User: How can an antibody grip a small helical surface where hydrophobic side chains lie among charges and exposed backbone? The target is a putative HTH containing protein from Microcoleaceae, and the binder is an Fv.

Target sequence: MIEEENNQEVRRTTLSRQLREKAGLTREQLAAIIGDIAVSTLARWENNGVEPSMTRQQWHNFCRAVGVNFEDLPMVLSEKVLVA

Starting Fv: VH: QVQLVQSGAEVKKPGASVKVSCKASGYTFTDHQMHWVRQAPGQGLEWMGTINPEFGVKNYAQKFQGRVSMTRDTSTSTVYMELSSLRYEDTAVYYCARGLRKRSSGGLDLFVLALGYWGQGTLVTVSS VL: QSVLTQPASVSGSPGQSITISCTGTSSDIEDNDYISWYQQHPGKAPKLMIYEVSKRPSGVSSRFSGSKSGNTASLTISGLQAEDEADYYCFSFNVSTGSVFGGGTKLTVL

Co-folded model of the target and the binder:
């Protein structure tokens, strides 16, 4: 069990950031799809440890944009994680 | 079976435009991004841009900004790439390529930013 | 945005291991895990060999492996075989700064 020798090529970022990047979307593009949200709010979710908070419609739009089912998301999106 | 079938070869004059189609089948068209990549004869691969078919969101390589337009028709599961103001150096094989999805260790079915399935290519020749 | 730098050619004998390098900026390689490698035989469309630096898609031989260190990504092919003779391209996807292929490497199996 070699957890310390991490020459792993995948770095840790927030899951919210990884979901957006893997969808090939800029923050501006994702904000437009979510609707009624500032780009700076997305930046805070991704970089400043702020947990996303959205209306039901905004969550629906977010999940469609990043290609996931809402019910499959972990309860915390603001922690930096390794996504394999 | 995932298939990407592209339109046939084209011959164009300098200054004209070309529109290449890529018809997708064997999967849910709106679940995956589509990329366009070209390859001039004897040269390497060159990424042109991507389109998200569900929302029509596009990202183009800077080199092609102002000359490229990517569109889709969800009713026919077809993506289009149009390149305008053609020059001799635009002679190339043009490929569409689809991304992948893979299940993460956390159980999410995530997009993979990689070109997993490729069309057969469309030769566009620009000549006088 | 310039292409990622790859050697123009590499060669090896059957059974050997070879490594193809792909060097870019920090935003292309060091700070970006969306790196993939493609094999292309003459007259054919490219085939995905490695994604996200080191992962293999289904159906790709375990003889192919990927890694990165600093601003350099590497594709390693062990147990070299005649059918490995092809062109190889690295690719770095970055929605913010633009995505880019390497210039390509011709692998010759001697």
């Amino acid at each position: 069990m070699i957890e310390e020798e991490n020459n792993q090529e995948v770095r840790r970022t927030t899951l919210s950031r990884q979901l957006r990047e893997k969808a090939g979307l800029t923050r501006e593009q994702l904000a437009a799809i979510i609707g009624d949200i500032a780009v700076s709010t997305l930046a805070r979710w991704e970089n400043n440890g702020v947990e996303p908070s959205m209306t039901r419609q905004q969550w629906h739009n977010f999940c469609r944009a990043v290609g996931v089912n809402f019910e499959d998301l972990p309860m915390v999106l603001s922690e930096k994680v390794l996504v394999a | 079976q995932v298939q990407l079938v592209q339109s046939g070869a084209e011959v164009k004059k300098p200054g004209a435009s070309v529109k290449v189609s890529c018809k997708a089948s064997g999967y849910t068209f709106t679940d995956h991004q589509m990329h366009w990549v070209r390859q001039a004869p004897g040269q390497g691969l060159e990424w042109m841009g991507t389109i998200n078919p569900e929302f029509g969101v596009k990202n183009y390589a800077q080199k092609f900004q102002g000359r490229v337009s990517m569109t889709r028709d969800t009713s026919t599961s077809t993506v289009y790439m149009e390149l305008s103001s053609l020059r001799y150096e635009d002679t190339a094989v043009y490929y569409c390529a689809r991304g992948l999805r893979k299940r993460s260790s956390g159980g999410l079915d995530l997009f993979v930013l990689a070109l997993g399935y490729w069309g057969q290519g469309t030769l566009v020749t620009v000549s006088s | 945005q310039s292409v990622l730098t790859q050697p123009a050619s590499v060669s090896g004998s059957p059974g050997q291991s070879i490594t193809i390098s792909c060097t870019g900026t920090s935003s292309d390689i060091e700070d970006n895990d969306y790196i993939s490698w493609y094999q292309q035989h003459p007259g054919k469309a490219p085939k995905l060999m490695i994604y996200e630096v080191s992962k293999r898609p289904s159906g790709v031989s375990s003889r192919f492996s990927g890694s990165k260190s600093g601003n350099t990504a590497s594709l390693t092919i062990s147990g070299l075989q005649a059918e490995d003779e092809a062109d190889y391209y690295c690719f770095s996807f970055n929605v913010s700064t633009g995505s880019v292929f390497g210039g390509g490497t011709k692998l010759t199996v001697l």

Model: It has to cover nonpolar surface while giving partners to the polar groups it takes out of water. All structures and binding effects here are computed rather than measured, and may be mistaken. Antibody residues are marked heavy or light, and the rest belong to the target. Numbering runs sequentially along each chain, not by an antibody scheme.

User: What comes of changing heavy asparagine 59 to histidine and heavy arginine 103 to valine?

Model: Heavy Asn59, in CDR-H2, hydrogen-bonds to Gln29 and the Gly24 backbone, while heavy Arg103, in CDR-H3, has no lasting contact. This design ranks far lower than the start. It has no reliable placement on the target, so the cause is unclear.

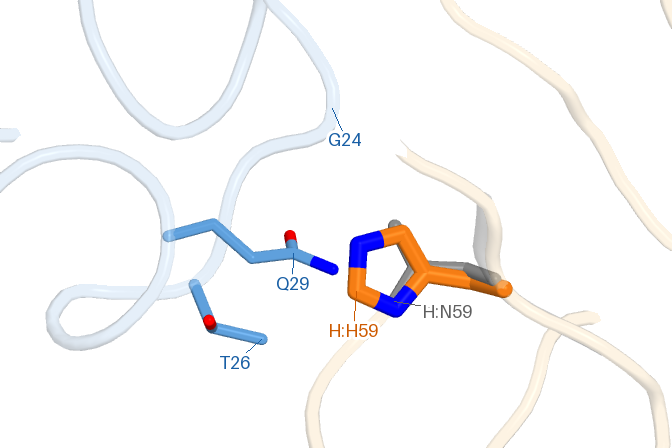
Heavy asparagine 59 to histidine is overlaid on the earlier pose, with the old side chain gray, the new one orange, and target Gly24, Thr26 and Gln29 blue. These views use one predicted model apiece and draw its polar contacts as dashes; the text counts only contacts that most of the models share.

User: And heavy glutamate 54 to aspartate with heavy leucine 113 to aspartate?

Model: Heavy Glu54, in CDR-H2, forms a salt bridge with Arg64, and heavy Leu113, in CDR-H3, rests against Lys22. Predicted binding is sharply reduced, and the new contacts are uncertain. The shorter acid may struggle to reach Arg64, or burying a charge in place of leucine may cost too much.

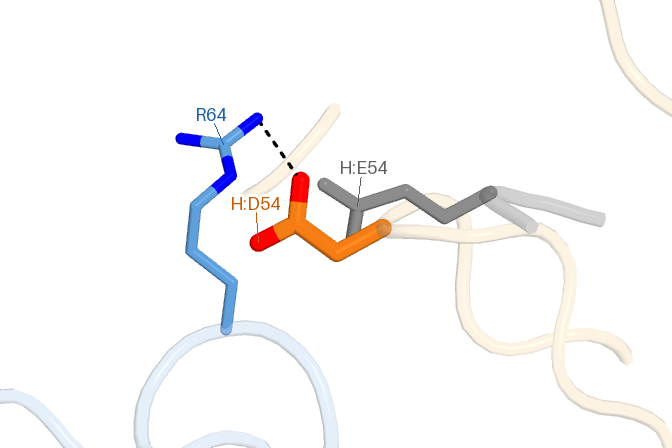
Heavy glutamate 54 to aspartate is shown with target Arg64.

User: What about heavy arginine 101 to lysine and light tyrosine 34 to phenylalanine?

Model: Heavy Arg101, in CDR-H3, hydrogen-bonds to the Gly67 backbone. Light Tyr34, in CDR-L1, lies against Glu21 and Lys22 and hydrogen-bonds to Glu21. The modelled interaction gets much weaker. Lysine keeps the backbone bond and phenylalanine keeps the packing, but the bond to Glu21 disappears. That suggests the hydroxyl matters, though the lysine may also contribute.

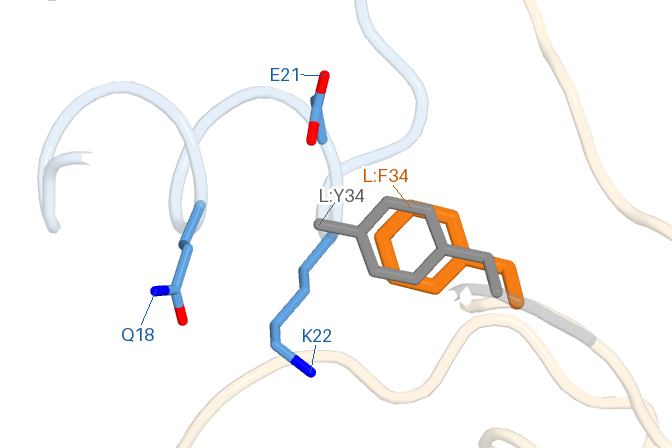
Light tyrosine 34 to phenylalanine appears with target Gln18, Glu21 and Lys22.

User: Suppose the edits are light asparagine 32 to tyrosine and light glutamate 52 to proline?

Model: Light Asn32, in CDR-L1, has no persistent partner, whereas light Glu52, in CDR-L2, makes a salt bridge with Lys22. The pair is computed to be strongly unfavorable, with no dependable bound arrangement. Proline removes the charge facing Lys22 and may distort the loop, and the added tyrosine could be too bulky.

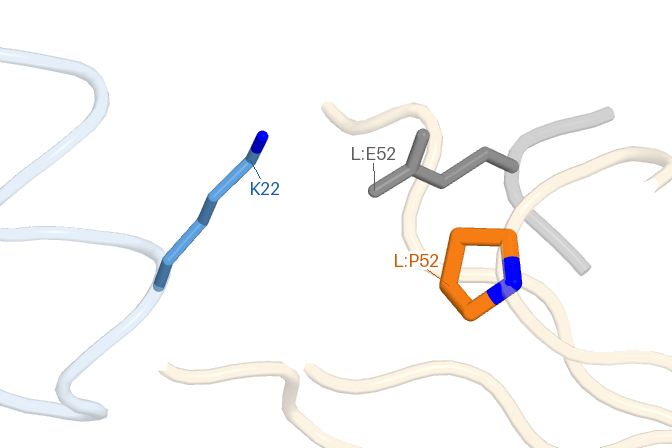
Light glutamate 52 to proline is drawn with target Lys22.

User: How does heavy leucine 108 to glutamine fare with light asparagine 32 to serine?

Model: Heavy Leu108, in CDR-H3, nestles against Leu15, Asp72 and Leu73, while light Asn32 holds nothing steadily. The design ranks much lower. Glutamine trades those contacts for Pro74, and serine still finds no partner. Losing hydrophobic cover over the target's leucines is the likelier cause.

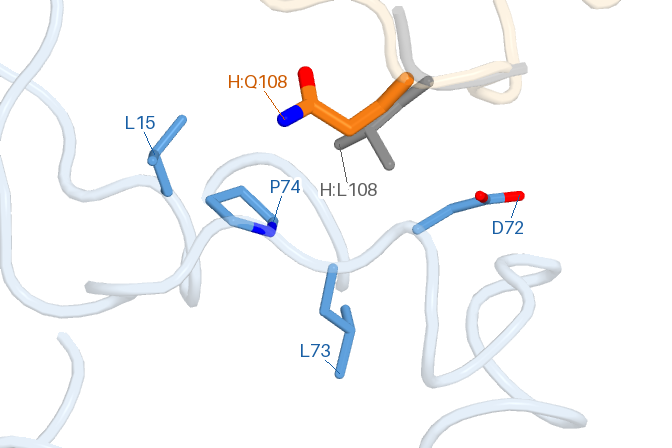
Heavy leucine 108 to glutamine is shown with target Leu15, Asp72, Leu73 and Pro74.

User: What of heavy arginine 101 to proline and heavy serine 105 to proline?

Model: Heavy Arg101 bonds to the Gly67 backbone, and heavy Ser105 only grazes Ala84. Predicted binding is greatly reduced, and the complex is poorly defined. Proline cannot donate that hydrogen bond, and either proline might force CDR-H3 out of shape.

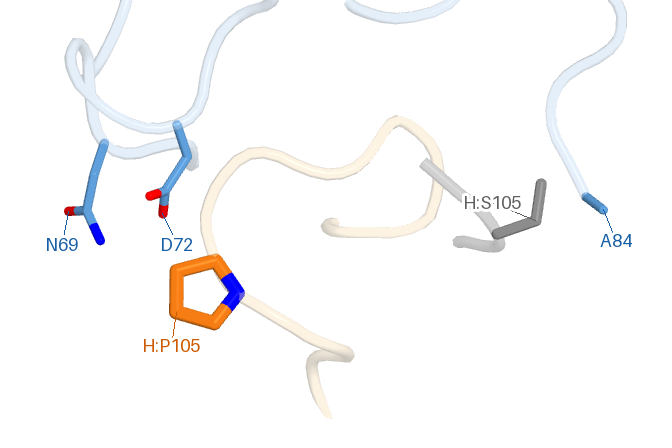
Heavy serine 105 to proline is overlaid on the earlier pose with target Asn69, Asp72 and Ala84.

User: And heavy phenylalanine 111 to glutamine with heavy leucine 113 to methionine?

Model: Heavy Phe111, in CDR-H3, spans Lys22, Ala23, Val66 and Gly67, and heavy Leu113 also meets Lys22. These edits are computed to be highly unfavorable. No trustworthy pose emerges, but a flexible amide is plausibly a poor substitute for a ring bridging two target helices.

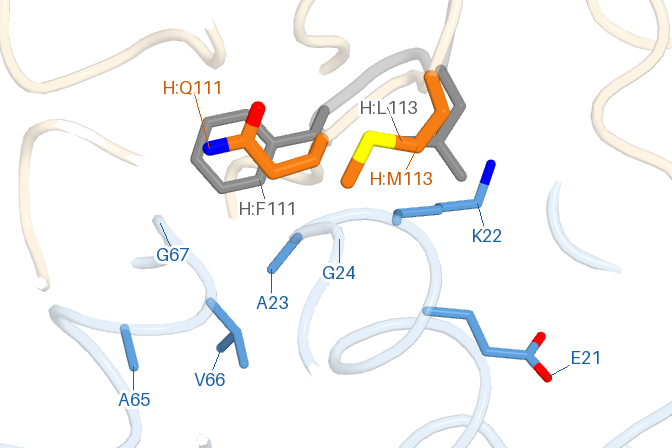
Heavy phenylalanine 111 to glutamine and heavy leucine 113 to methionine are overlaid on the earlier pose with target Glu21 to Gly24 and Ala65 to Gly67.

User: What happens with heavy phenylalanine 55 to histidine and heavy phenylalanine 111 to valine?

Model: Heavy Phe55, in CDR-H2, covers Ile33, Arg64 and Ala65, and heavy Phe111 is that bridging ring. The modelled interaction gets far weaker, leaving the placement in doubt. Histidine is more polar and valine smaller, so either could give up nonpolar contact.

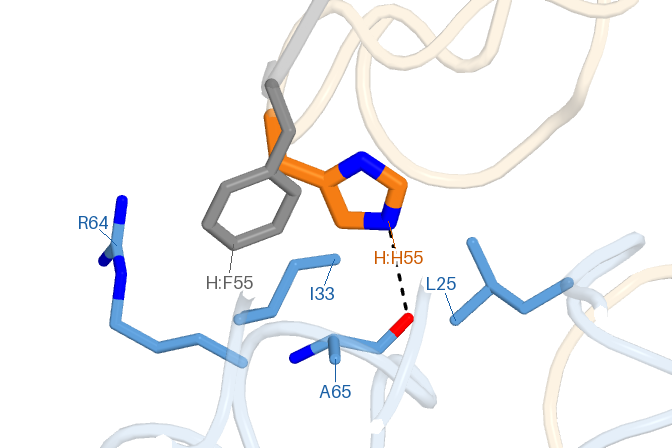
Heavy phenylalanine 55 to histidine appears with target Leu25, Ile33, Arg64 and Ala65.

User: How about heavy leucine 108 to tyrosine and heavy phenylalanine 111 to tyrosine?

Model: Heavy Leu108 touches Leu15, Asp72 and Leu73, and heavy Phe111 reaches from Lys22 to Gly67. Predicted binding is essentially unchanged, so the start remains the best design so far. Heavy Tyr111 keeps the ring's contacts, heavy Tyr108 meets Val68, Asp72 and Pro74, and light Asp33 gains contact with Ala84. Both edited positions seem to accept a large aromatic side chain.

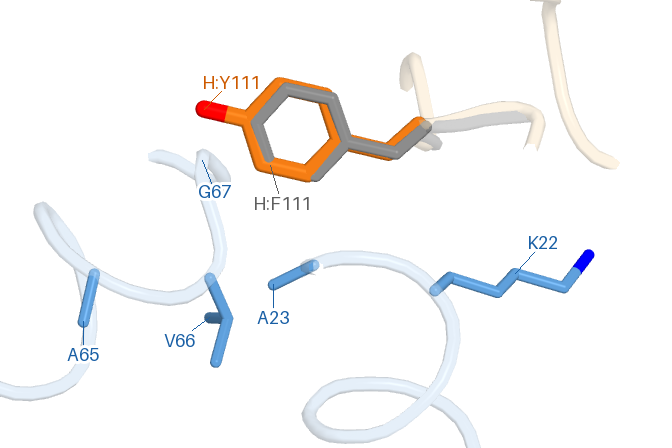
Heavy phenylalanine 111 to tyrosine is shown with target Lys22, Ala23, Ala65, Val66 and Gly67.

User: What do light aspartate 31 to tryptophan and light asparagine 32 to glutamate do?

Model: Neither original CDR-L1 residue touches the target consistently. The design ranks far lower and lacks a settled pose. The contacts do not explain this, though a change in loop shape is possible.

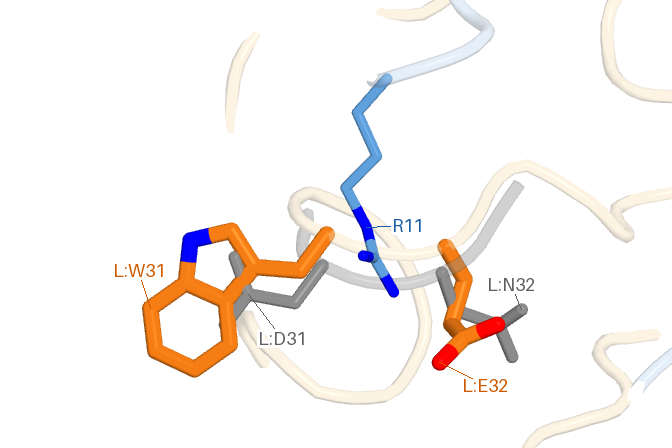
Light aspartate 31 to tryptophan and light asparagine 32 to glutamate are overlaid on the earlier pose with target Arg11.

User: And heavy valine 57 to glutamine with heavy arginine 101 to histidine?

Model: Heavy Val57, in CDR-H2, sits against Leu25 and Gln29, and heavy Arg101 bonds to Gly67. Predicted binding is much reduced, with no reliable geometry to inspect. Glutamine may suit Leu25 poorly, and histidine may be too short to reach the Gly67 backbone.

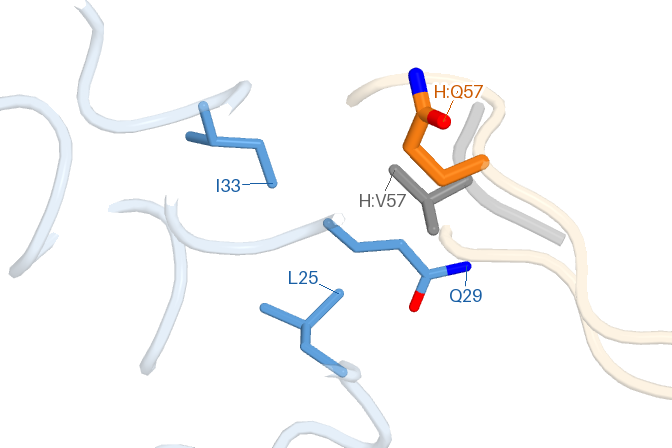
Heavy valine 57 to glutamine is overlaid on the earlier pose with target Leu25, Gln29 and Ile33.

User: What about light phenylalanine 93 to histidine and light valine 95 to serine?

Model: Both original CDR-L3 residues touch Gly24, and light Val95 extends over Leu25 and Thr26. The combination is computed to be very unfavorable. Its contacts cannot be assigned, but smaller, more polar side chains probably cover this target loop less well.

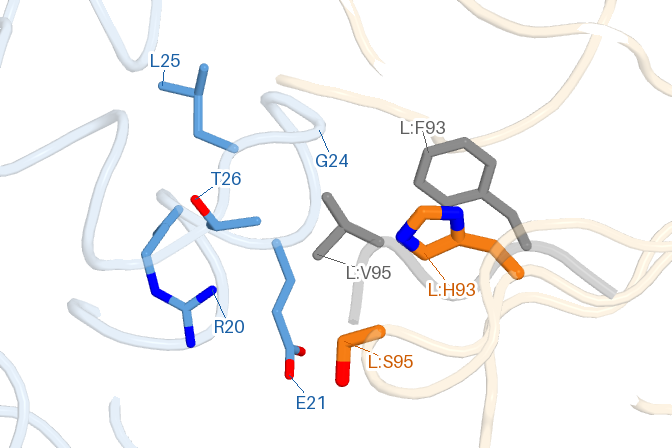
Light phenylalanine 93 to histidine and light valine 95 to serine are overlaid on the earlier pose with target Arg20, Glu21 and Gly24 to Thr26.

User: How does heavy asparagine 59 to glutamine do with heavy leucine 110 to phenylalanine?

Model: Heavy Asn59 bonds to Gly24 and Gln29, and heavy Leu110, in CDR-H3, leans on Lys22. This design ranks about level with the start, and neither edit is kept. Glutamine loses the hydrogen bonds and merely brushes Gly24, while phenylalanine still meets Lys22. Those bonds may be dispensable, or the ring may offset their loss.

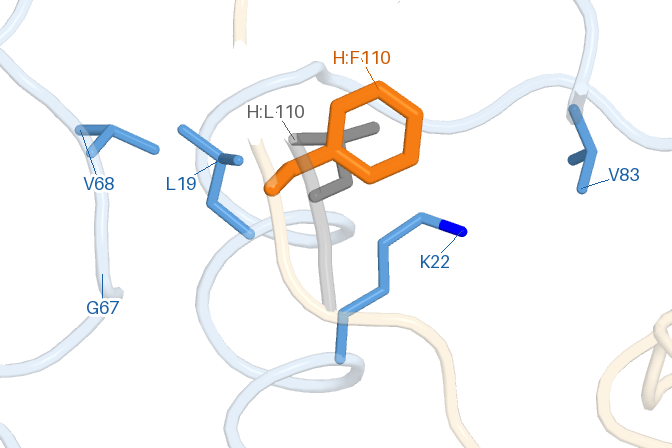
Heavy leucine 110 to phenylalanine is drawn with target Leu19, Lys22, Gly67, Val68 and Val83.

User: What comes of heavy leucine 110 to methionine and light lysine 55 to phenylalanine?

Model: Heavy Leu110 touches Lys22, and light Lys55, in CDR-L2, touches Ala84. The modelled interaction gets stronger, so this becomes the best design so far and both edits carry forward. Heavy Met110 retains Lys22 and reaches Leu15 and Leu19, while light Phe55 has no stable contact. The flexible, unbranched methionine probably fits the hydrophobic helix face better than leucine or phenylalanine, although its effect is not isolated.

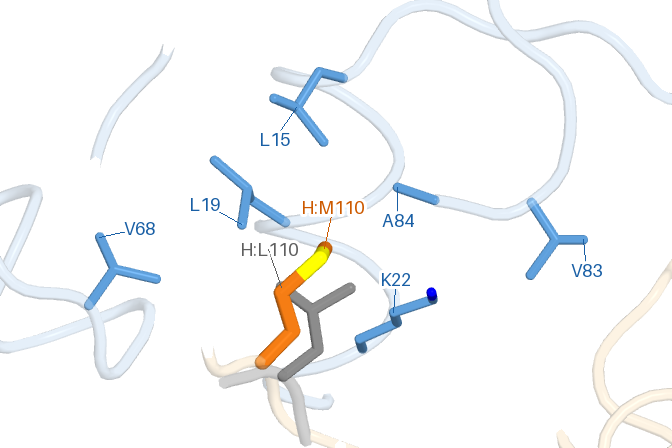
Heavy leucine 110 to methionine appears with target Leu15, Leu19, Lys22, Val68, Val83 and Ala84.

User: On that design, what about heavy asparagine 52 to tyrosine and heavy leucine 113 to asparagine?

Model: Heavy Asn52, in CDR-H2, just skims Ala65, and heavy Leu113 rests on Lys22. Predicted binding is improved, and both edits are kept. Heavy Tyr52 lies against Leu25 and Ala65 and hydrogen-bonds to the backbone of Arg64 and Ala65. Heavy Asn113 stays against Lys22 and bonds to the backbone of Glu21 and Lys22, while heavy Gln33 loses a bond to the Lys22 backbone. Either edit may help by satisfying exposed backbone, and asparagine can donate hydrogen bonds where the earlier aspartate cannot.

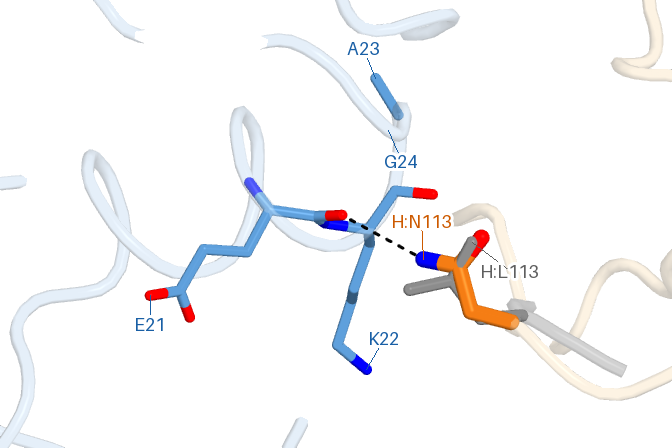
Heavy leucine 113 to asparagine is shown with target Glu21, Lys22, Ala23 and Gly24.

User: Which design is best overall?

Model: The one carrying heavy Tyr52, heavy Met110, heavy Asn113 and light Phe55. It ranks far higher than the start, and its interface is predicted with confidence.

Final Fv: VH: QVQLVQSGAEVKKPGASVKVSCKASGYTFTDHQMHWVRQAPGQGLEWMGTIYPEFGVKNYAQKFQGRVSMTRDTSTSTVYMELSSLRYEDTAVYYCARGLRKRSSGGLDMFVNALGYWGQGTLVTVSS VL: QSVLTQPASVSGSPGQSITISCTGTSSDIEDNDYISWYQQHPGKAPKLMIYEVSFRPSGVSSRFSGSKSGNTASLTISGLQAEDEADYYCFSFNVSTGSVFGGGTKLTVL

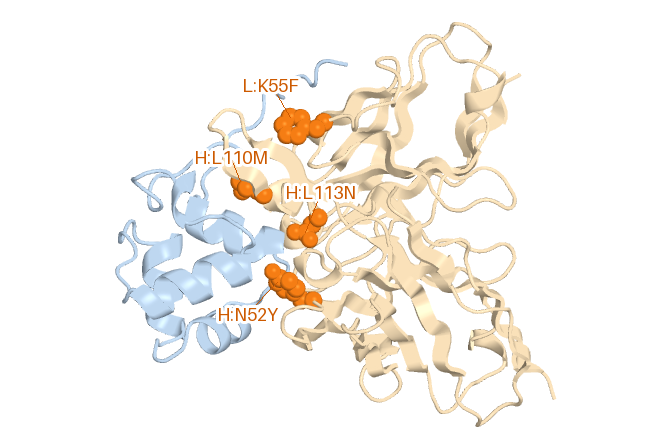
The whole final complex has the target in pale blue and the antibody in pale orange, with side chains that differ from the start as orange spheres.

User: So what does this target want from a binder?

Model: The predictions favor nonpolar packing edged with hydrogen bonds, though paired edits make each position's preference an inference. In CDR-H3, they favor leucine or tyrosine at heavy 108, methionine at heavy 110 reaching Leu15 and Leu19, and an aromatic ring at heavy 111. Heavy Phe55, heavy Val57, light Phe93 and light Val95 extend the packing around Gly24, Leu25 and Ile33.

For the exposed backbone, they favor donors such as heavy Tyr52, heavy Arg101 and heavy Asn113. For the charges, they favor heavy Glu54 facing Arg64, light Glu52 facing Lys22, and the light Tyr34 hydroxyl facing Glu21.

They argue against small or polar replacements at the packing positions, prolines in the binding loops, and shortening or removing those acids. Even light 31 and 32, which lack steady contacts, may not be free to change.